User: What is the starting design, and how does it sit on its target?

Target, a DUF374 domain-containing protein from a Marinimicrobia bacterium: MVKIKSYFLFILFFLIEKTCKWSFFGREVFEKAVSSKKPVLVCAWHGYFIFPLMFFKKNFTNINVVSSNHKDSMILGSVLKKYGFLLIKGSSSRGGKNVIKEMIRLYKRSQSVIVVTNDGPKGPPRIAKSGSLVLAKKLGAKIIFISGSSSSFKKLKTWDSFILPLPFSKNSVYFEEIDVSCNMPEKEFSNSISLKMNRIQNKIDRNSF

Starting binder: MSEEEEERLEREILEAFEELAAEYDERGISFKKMFEGDPTDEEREDFVDFVDGLIEIYDRVDALD

Structure prediction before any mutation:
Amino acid sequence: MVKIKSYFLFILFFLIEKTCKWSFFGREVFEKAVSSKKPVLVCAWHGYFIFPLMFFKKNFTNINVVSSNHKDSMILGSVLKKYGFLLIKGSSSRGGKNVIKEMIRLYKRSQSVIVVTNDGPKGPPRIAKSGSLVLAKKLGAKIIFISGSSSSFKKLKTWDSFILPLPFSKNSVYFEEIDVSCNMPEKEFSNSISLKMNRIQNKIDRNSF
Amino acid sequence: MSEEEEERLEREILEAFEELAAEYDERGISFKKMFEGDPTDEEREDFVDFVDGLIEIYDRVDALD
């Protein structure tokens, strides 16, 4: 089932890529973060991942994406592999430590961009998990939220209500830096980031189409 | 789900996709025109209907898992 779902999803993403119109607003925020020589963590909601995916697919190679071994993540992960993304995977149900170690290794070896879906693999939707965010704060990383909106779309009947733009739709991708200068306990930190990401997303949803 | 049940379901899904693709192909609309050309409003609507059909198949498959 994972294999056939992955092929269908890849076909859908390909048709969307080839027929939709894409506009990128604030991409200089991301470009400046990369130029800073600091680690870069790209944050996204799982249900909005089509937007950062299309930005990276069109403009970059060898982007590192955190993925899990859960069935729900393996479908998207398989599609991302077909697009040439590099997956950082947990090796078990306790694989969060392996992911963190791999992220540290990548950031030390080179100035790397790592992408996470902060509410994945199981949700709840639009509530960020803390592991990668805490690491990014400790390393002084730039945190960039990438999301967007579509003039015409369907939502899949998945836990995250994954957005699929329809062919010939207009799609806007937005880039925002998340300020992490505030001192607070680790569990409150991830909730604070969730609130900031959700405020940005709500503004995007209200001001678009 | 058994291996045999999974294979049967995969065949049914592929058959549904093939039927949908054949229906679209009978309309005579090229994918190249959709990707690189200037399709008419009717041709665009037909292609959206095709993609809607693919999404429906995906949702049905996902519901079975």

Advisor: Every structure here is a prediction, and each verdict on binding comes from a computed assessment of the interface. The minibinder's three helices lay mostly hydrophobic side chains against the target's first helix and its stretch from Lys154 to Phe168. Binder aspartates form salt bridges with target Lys5 and Lys154.

User: The first trial is Phe35Glu+Leu54Arg. Binder Phe35 rests on target Phe14, Leu15, Lys18 and Thr19, and Leu54 on target Phe8 and Leu12. What happens?

Advisor: The pair is computed to be strongly unfavorable, leaving no reliable pose. Putting charges against a greasy helix is probably costly, though neither replacement can be singled out. The starting design remains the incumbent, the best so far.

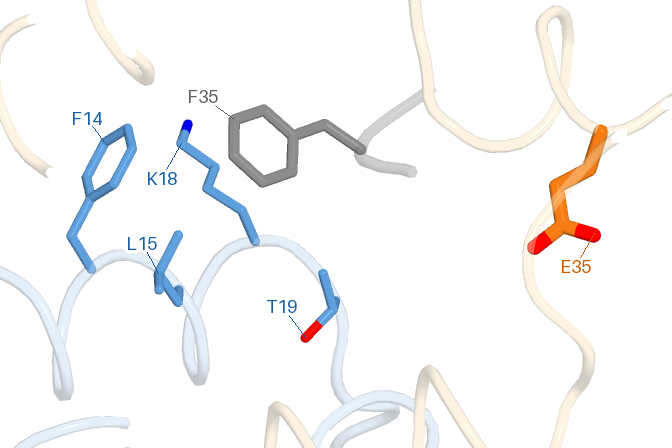
Phe35Glu, overlaid on the earlier pose near target Phe14, Leu15, Lys18 and Thr19, with the old side chain gray, the new orange and target residues blue. Each close-up shows one of several predicted models, with close polar atoms joined by dashes; the text goes by what most predictions agree on, which may be fewer bonds.

User: What about Met34Val, where the methionine touches target Phe168?

Advisor: That is computed to be about neutral and is not kept. Valine still reaches Phe168, as binder Val48 now does, so a smaller hydrophobic group seems sufficient.

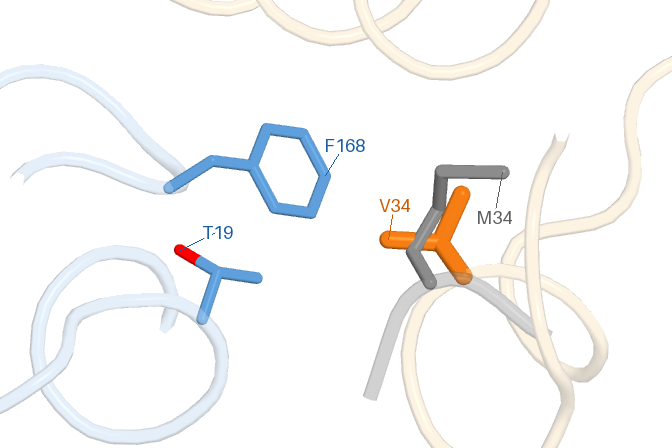
Met34Val with target Thr19 and Phe168.

User: Binder Ile55 nestles among target Leu12, Lys154 and Leu164. How does Ile55Asn fare?

Advisor: It is computed to be highly unfavorable and is dropped. No dependable pose emerges, plausibly because a polar amide finds no hydrogen-bond partners between the leucines.

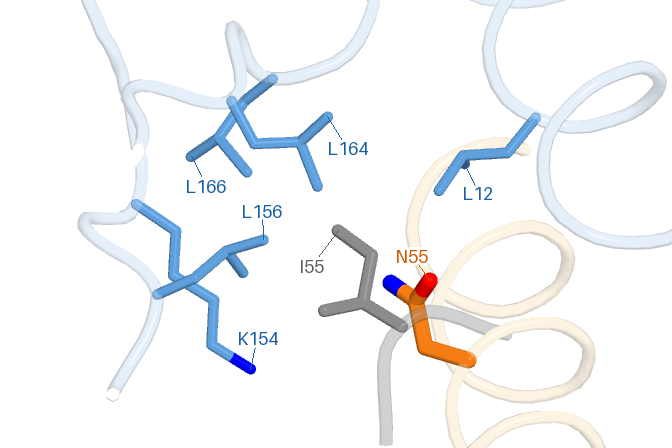
Ile55Asn with target Leu12, Lys154, Leu156, Leu164 and Leu166.

User: And Ile13Gly+Ile57Leu? Both isoleucines contact target Phe8, and Ile13 also meets target Met1 and Ile4.

Advisor: Computed to be favorable, this pair becomes the incumbent. Gly13 only grazes Phe8, Leu57 keeps that contact, and binder Phe17 gains target Ile11. Less bulk may let the helices settle differently, but the credit cannot be divided.

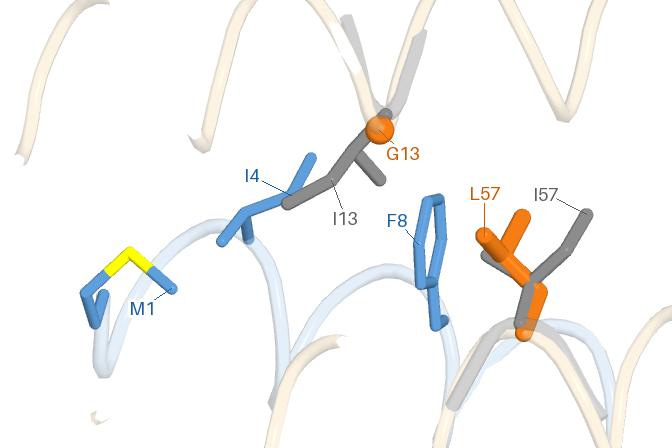
Ile13Gly+Ile57Leu with target Met1, Ile4 and Phe8.

User: Next is Leu14Met+Phe47Leu. Leu14 touches target Ile4, while Phe47 spans target Leu15, Thr19, Pro167 and Phe168.

Advisor: The combination is computed to be favorable and is carried forward. Met14 adds target Tyr7, and Leu47 gives up only Thr19. Binder Phe17, Phe50 and Leu54 pick up target Tyr7, Leu15 and Phe8 respectively, suggesting a closer fit along the helix.

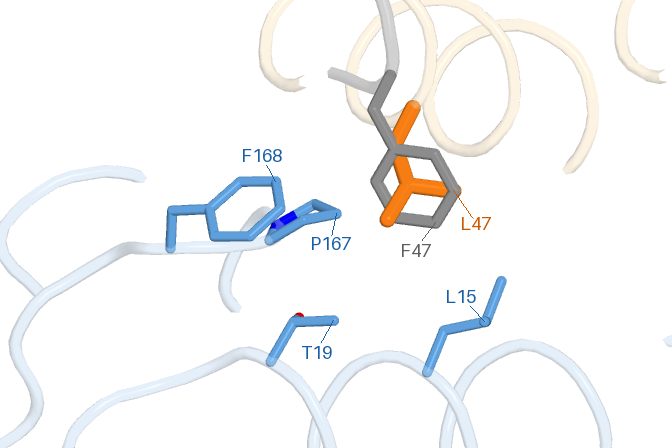
Phe47Leu with target Leu15, Thr19, Pro167 and Phe168.

User: With binder Phe50 now against target Leu15, what does Phe50Ile do?

Advisor: It is computed to be sharply unfavorable, so phenylalanine stays. The model finds no convincing pose. The large ring may both cover Leu15 and brace the binder's core in a way isoleucine cannot.

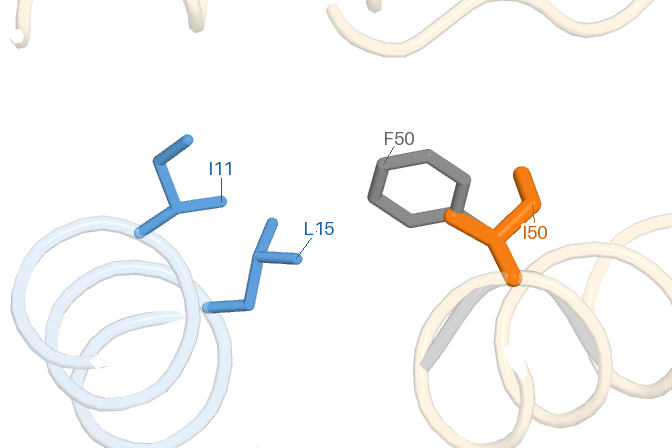
Phe50Ile with target Ile11 and Leu15.

User: Consider Phe31Pro+Pro39Ala+Arg44Ile+Val61Thr. Phe31 contacts target Leu15, Pro39 brushes target Phe168, Arg44 leans on that same ring, and Val61 meets target Met1 and Lys5.

Advisor: The set is computed to be very unfavorable and is discarded, with no trustworthy pose. Proline could disrupt the binder's second helix, although any of the replacements might contribute.

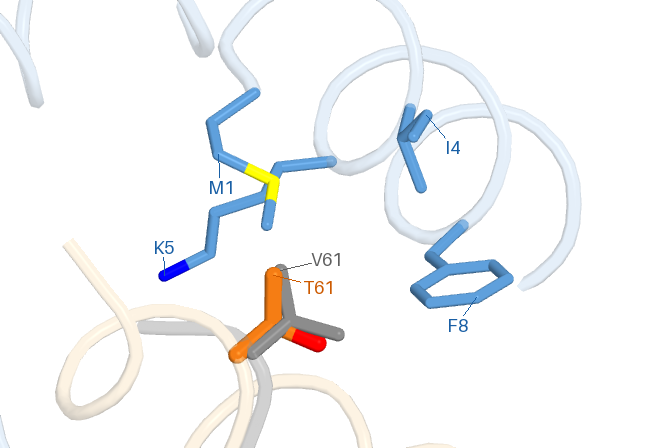
Val61Thr with target Met1, Ile4, Lys5 and Phe8.

User: How about Glu6Arg+Met34Val? Glu6 lies against target Met1 and hydrogen-bonds to its backbone, and Met34 touches target Phe168.

Advisor: Together they are computed to be favorable, giving a new incumbent. Arg6 keeps the Met1 contact without the hydrogen bond, and Val34 keeps Phe168. Met34Val alone was neutral in an earlier design, which hints at Arg6, but the contacts don't explain the gain.

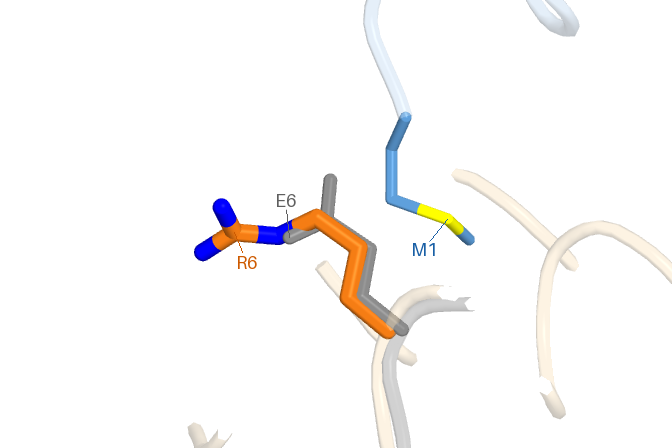
Glu6Arg with target Met1.

User: What comes of Leu47Arg+Leu57Ser? Leu47 sits on target Leu15, Pro167 and Phe168, and Leu57 on target Phe8.

Advisor: This is computed to be heavily unfavorable, and both leucines stay. No credible pose remains, presumably because charged or polar groups suit these nonpolar patches poorly.

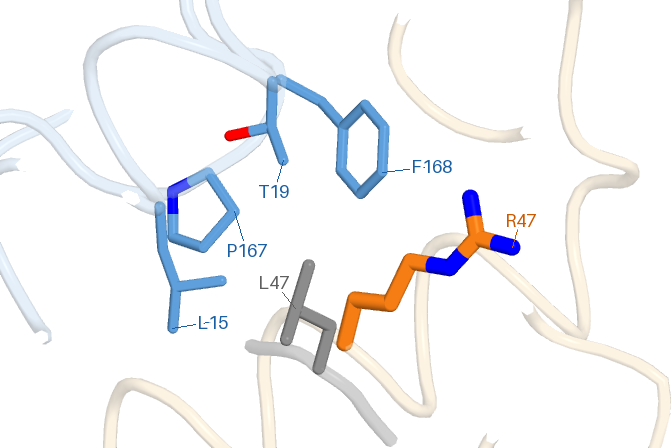
Leu47Arg with target Leu15, Thr19, Pro167 and Phe168.

User: And Arg6Lys+Phe35Val? Arg6 touches target Met1, and Phe35 still covers target Phe14, Leu15, Lys18 and Thr19.

Advisor: The effect is computed to be roughly neutral, so the incumbent stands. Lys6 hardly reaches Met1, Val35 retains only Lys18, and binder Asp62 sits near the like-charged target Asp72. The ring at position 35 appears dispensable, which casts some suspicion on Leu54Arg in the first trial.

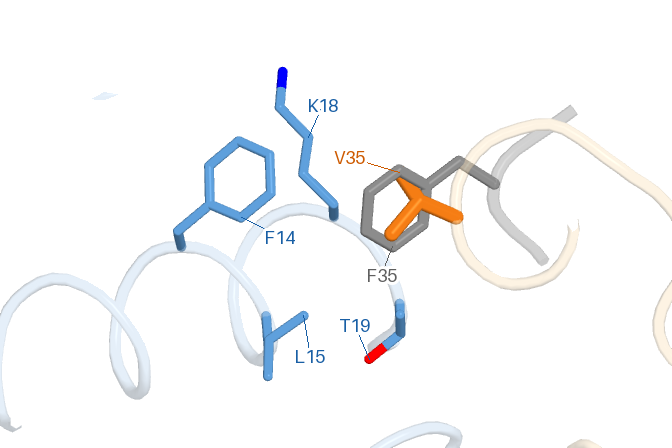
Phe35Val with target Phe14, Leu15, Lys18 and Thr19.

User: Binder Glu10 currently rests on target Met1 and hydrogen-bonds to its backbone. What does Glu10Arg give?

Advisor: A result computed to be strongly unfavorable, which is not kept. Arg10 only skims target Met1 and Ile4. A carboxylate can accept hydrogen bonds from exposed backbone amides near the start of a helix, whereas arginine's side chain cannot, and that is the likely loss.

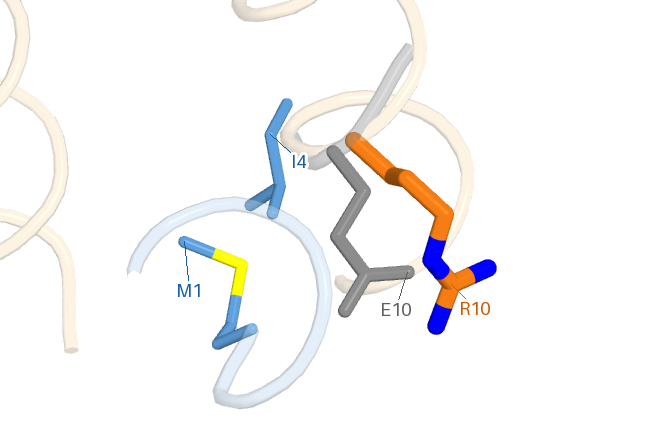
Glu10Arg with target Met1 and Ile4.

User: What about Leu9Ile, where the leucine also lies on target Met1?

Advisor: It is computed to be favorable and joins the incumbent. Ile9 has only a glancing contact with target Val2, and binder Leu47 loses target Leu15. Meanwhile, binder Glu10 moves from Met1 to target Val2 and Lys3, hydrogen-bonding to the Lys3 backbone. The benefit may come indirectly from that rearrangement.

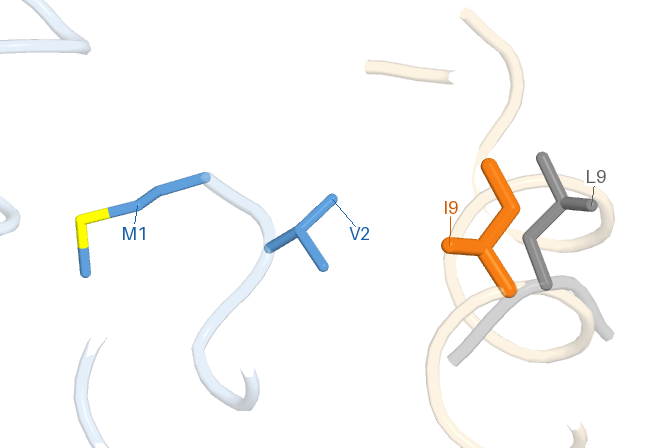
Leu9Ile with target Met1 and Val2.

User: Take Asp25Ala+Pro39Met+Asp46Leu+Asp52Lys. Asp25 and Asp46 have no lasting target contact, Pro39 touches target Phe168, and Asp52 now just brushes target Lys154 and Leu166.

Advisor: The group is computed to be favorable and is adopted. Met39 keeps Phe168, Lys52 lies along Lys154 and Leu166, and Ala25 and Leu46 stay clear of the target. Binder Phe31 gains target Phe14, and Val34 and Leu47 gain target Leu15, while Phe35 loses target Leu15 and Lys18. Better nonpolar packing may be responsible, but no replacement is isolated.

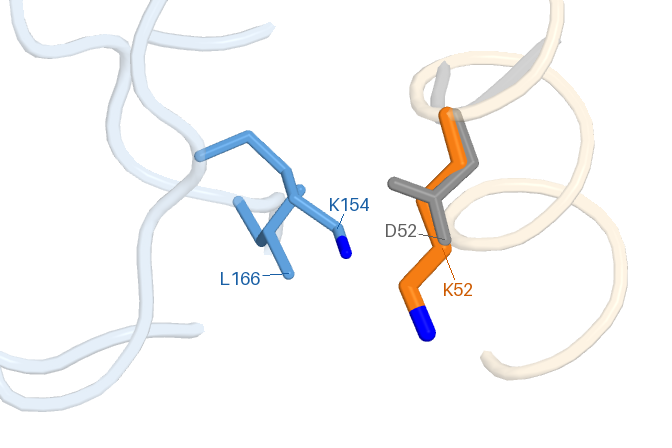
Asp52Lys with target Lys154 and Leu166.

User: And Glu10Arg+Ile55Met? Glu10 now contacts target Val2, Lys3 and Ile4, hydrogen-bonding to the backbone of the latter two. Ile55 meets target Leu12, Lys154 and Leu164.

Advisor: This pairing is computed to be markedly unfavorable and is set aside. Arg10 loses those bonds and scarcely reaches Ile4, while Met55 keeps the isoleucine's partners and adds target Leu166. Binder Asp65 also leaves target Val2 and Lys5. Given its earlier result alone, Glu10Arg is the likelier cause.

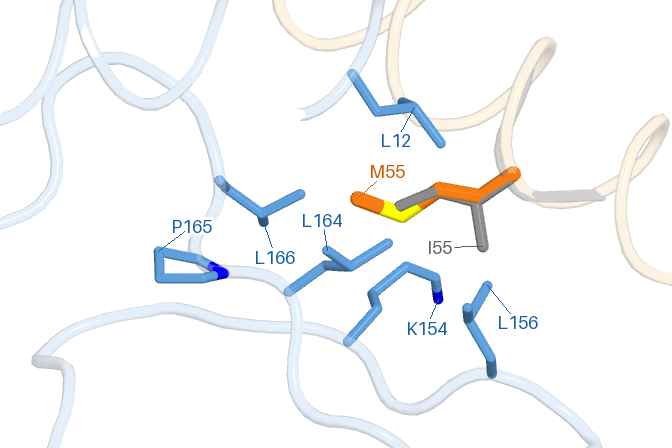
Ile55Met with target Leu12, Lys154, Leu156, Leu164, Pro165 and Leu166.

User: How does Met14Glu+Leu54Met do? Met14 touches target Ile4 and Tyr7, and Leu54 touches target Phe8, Ile11 and Leu12.

Advisor: It is computed to be unfavorable, so the incumbent holds. Glu14 loses Tyr7, while Met54 keeps the same neighbors. A charge beside Ile4 may be the cost, though methionine could also fit less snugly than leucine.

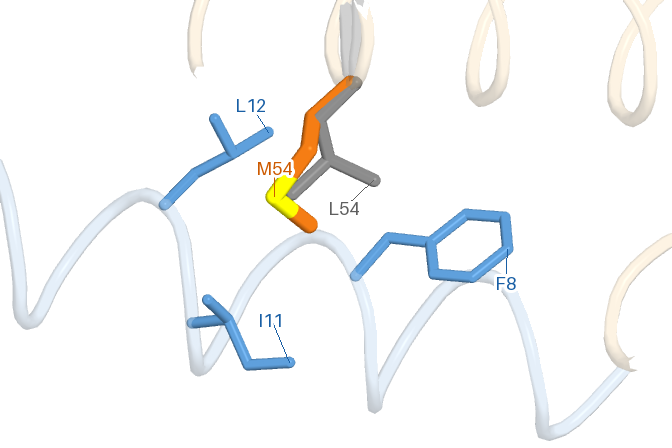
Leu54Met with target Phe8, Ile11 and Leu12.

User: What about Phe17Leu+Met39Asn+Leu57Phe+Tyr58Phe? On the target, Phe17 contacts Tyr7, Phe8 and Ile11; Met39 contacts Phe168; Leu57 contacts Phe8; and Tyr58 contacts Lys5, Phe8, Leu9 and Leu156.

Advisor: These are computed to be severely unfavorable and are not kept. The pose shifts, moving Leu17 to target Phe14 and Leu15. Asn39 loses steady contact, Phe57 stays on Phe8, and Phe58 retains only Lys5 and Leu156. Binder Glu10 also comes off target Val2 and Lys3. Reshaping several side chains around Phe8 probably upsets the fit.

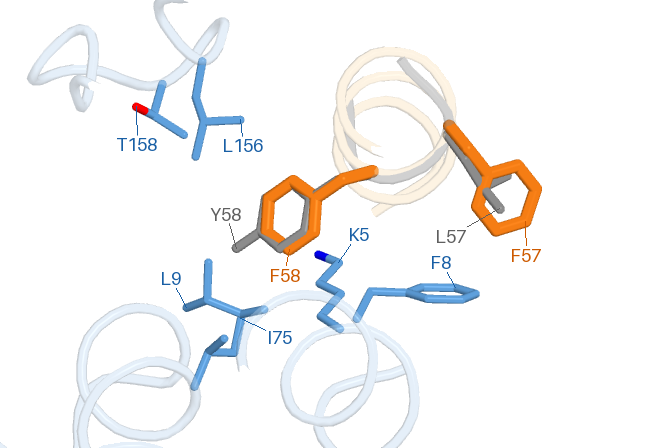
Tyr58Phe and Leu57Phe with target Lys5, Phe8, Leu9, Ile75, Leu156 and Thr158.

User: Which design comes out best overall?

Advisor: The incumbent formed by adding Asp25Ala+Pro39Met+Asp46Leu+Asp52Lys. It also carries Glu6Arg, Leu9Ile, Ile13Gly, Leu14Met, Met34Val, Phe47Leu and Ile57Leu. It is computed to be far more favorable than the start, with a confidently predicted interface.

Final binder: MSEEERERIEREGMEAFEELAAEYAERGISFKKVFEGDMTDEERELLVDFVKGLIELYDRVDALD

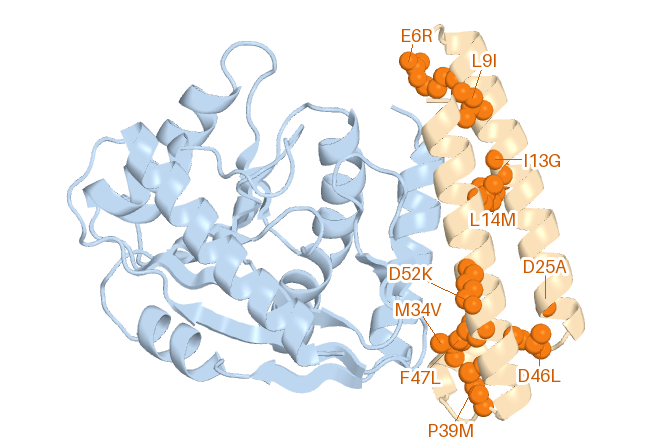
The final complex, with the target pale blue, the binder pale orange and side chains that differ from the start as orange spheres.

User: So what does this target want from a binder?

Advisor: The predictions favor a continuous hydrophobic face. Binder Met14, Phe17, Phe31, Phe50, Leu54, Leu57 and Tyr58 cover the target's first helix, from Ile4 to Leu15. Binder Met39, Leu47, Val48 and Val51 cover target Pro167 and Phe168, and Ile55 sits between target Leu12 and Leu164.

At the edges they favor Glu10, hydrogen-bonded to the backbone of target Lys3 and Ile4. The best design also keeps Asp59 on the backbone of target Lys157, and Asp62 and Asp65 paired with target Lys5, though these are never varied. Binder positions 34 and 35 appear to tolerate valine.

The clearest things to avoid are arginine at binder position 10, isoleucine in place of Phe50 and a polar residue at 55. Combined replacements also argue, less directly, against charged or polar groups at 14, 47, 54 and 57, and against proline at 31.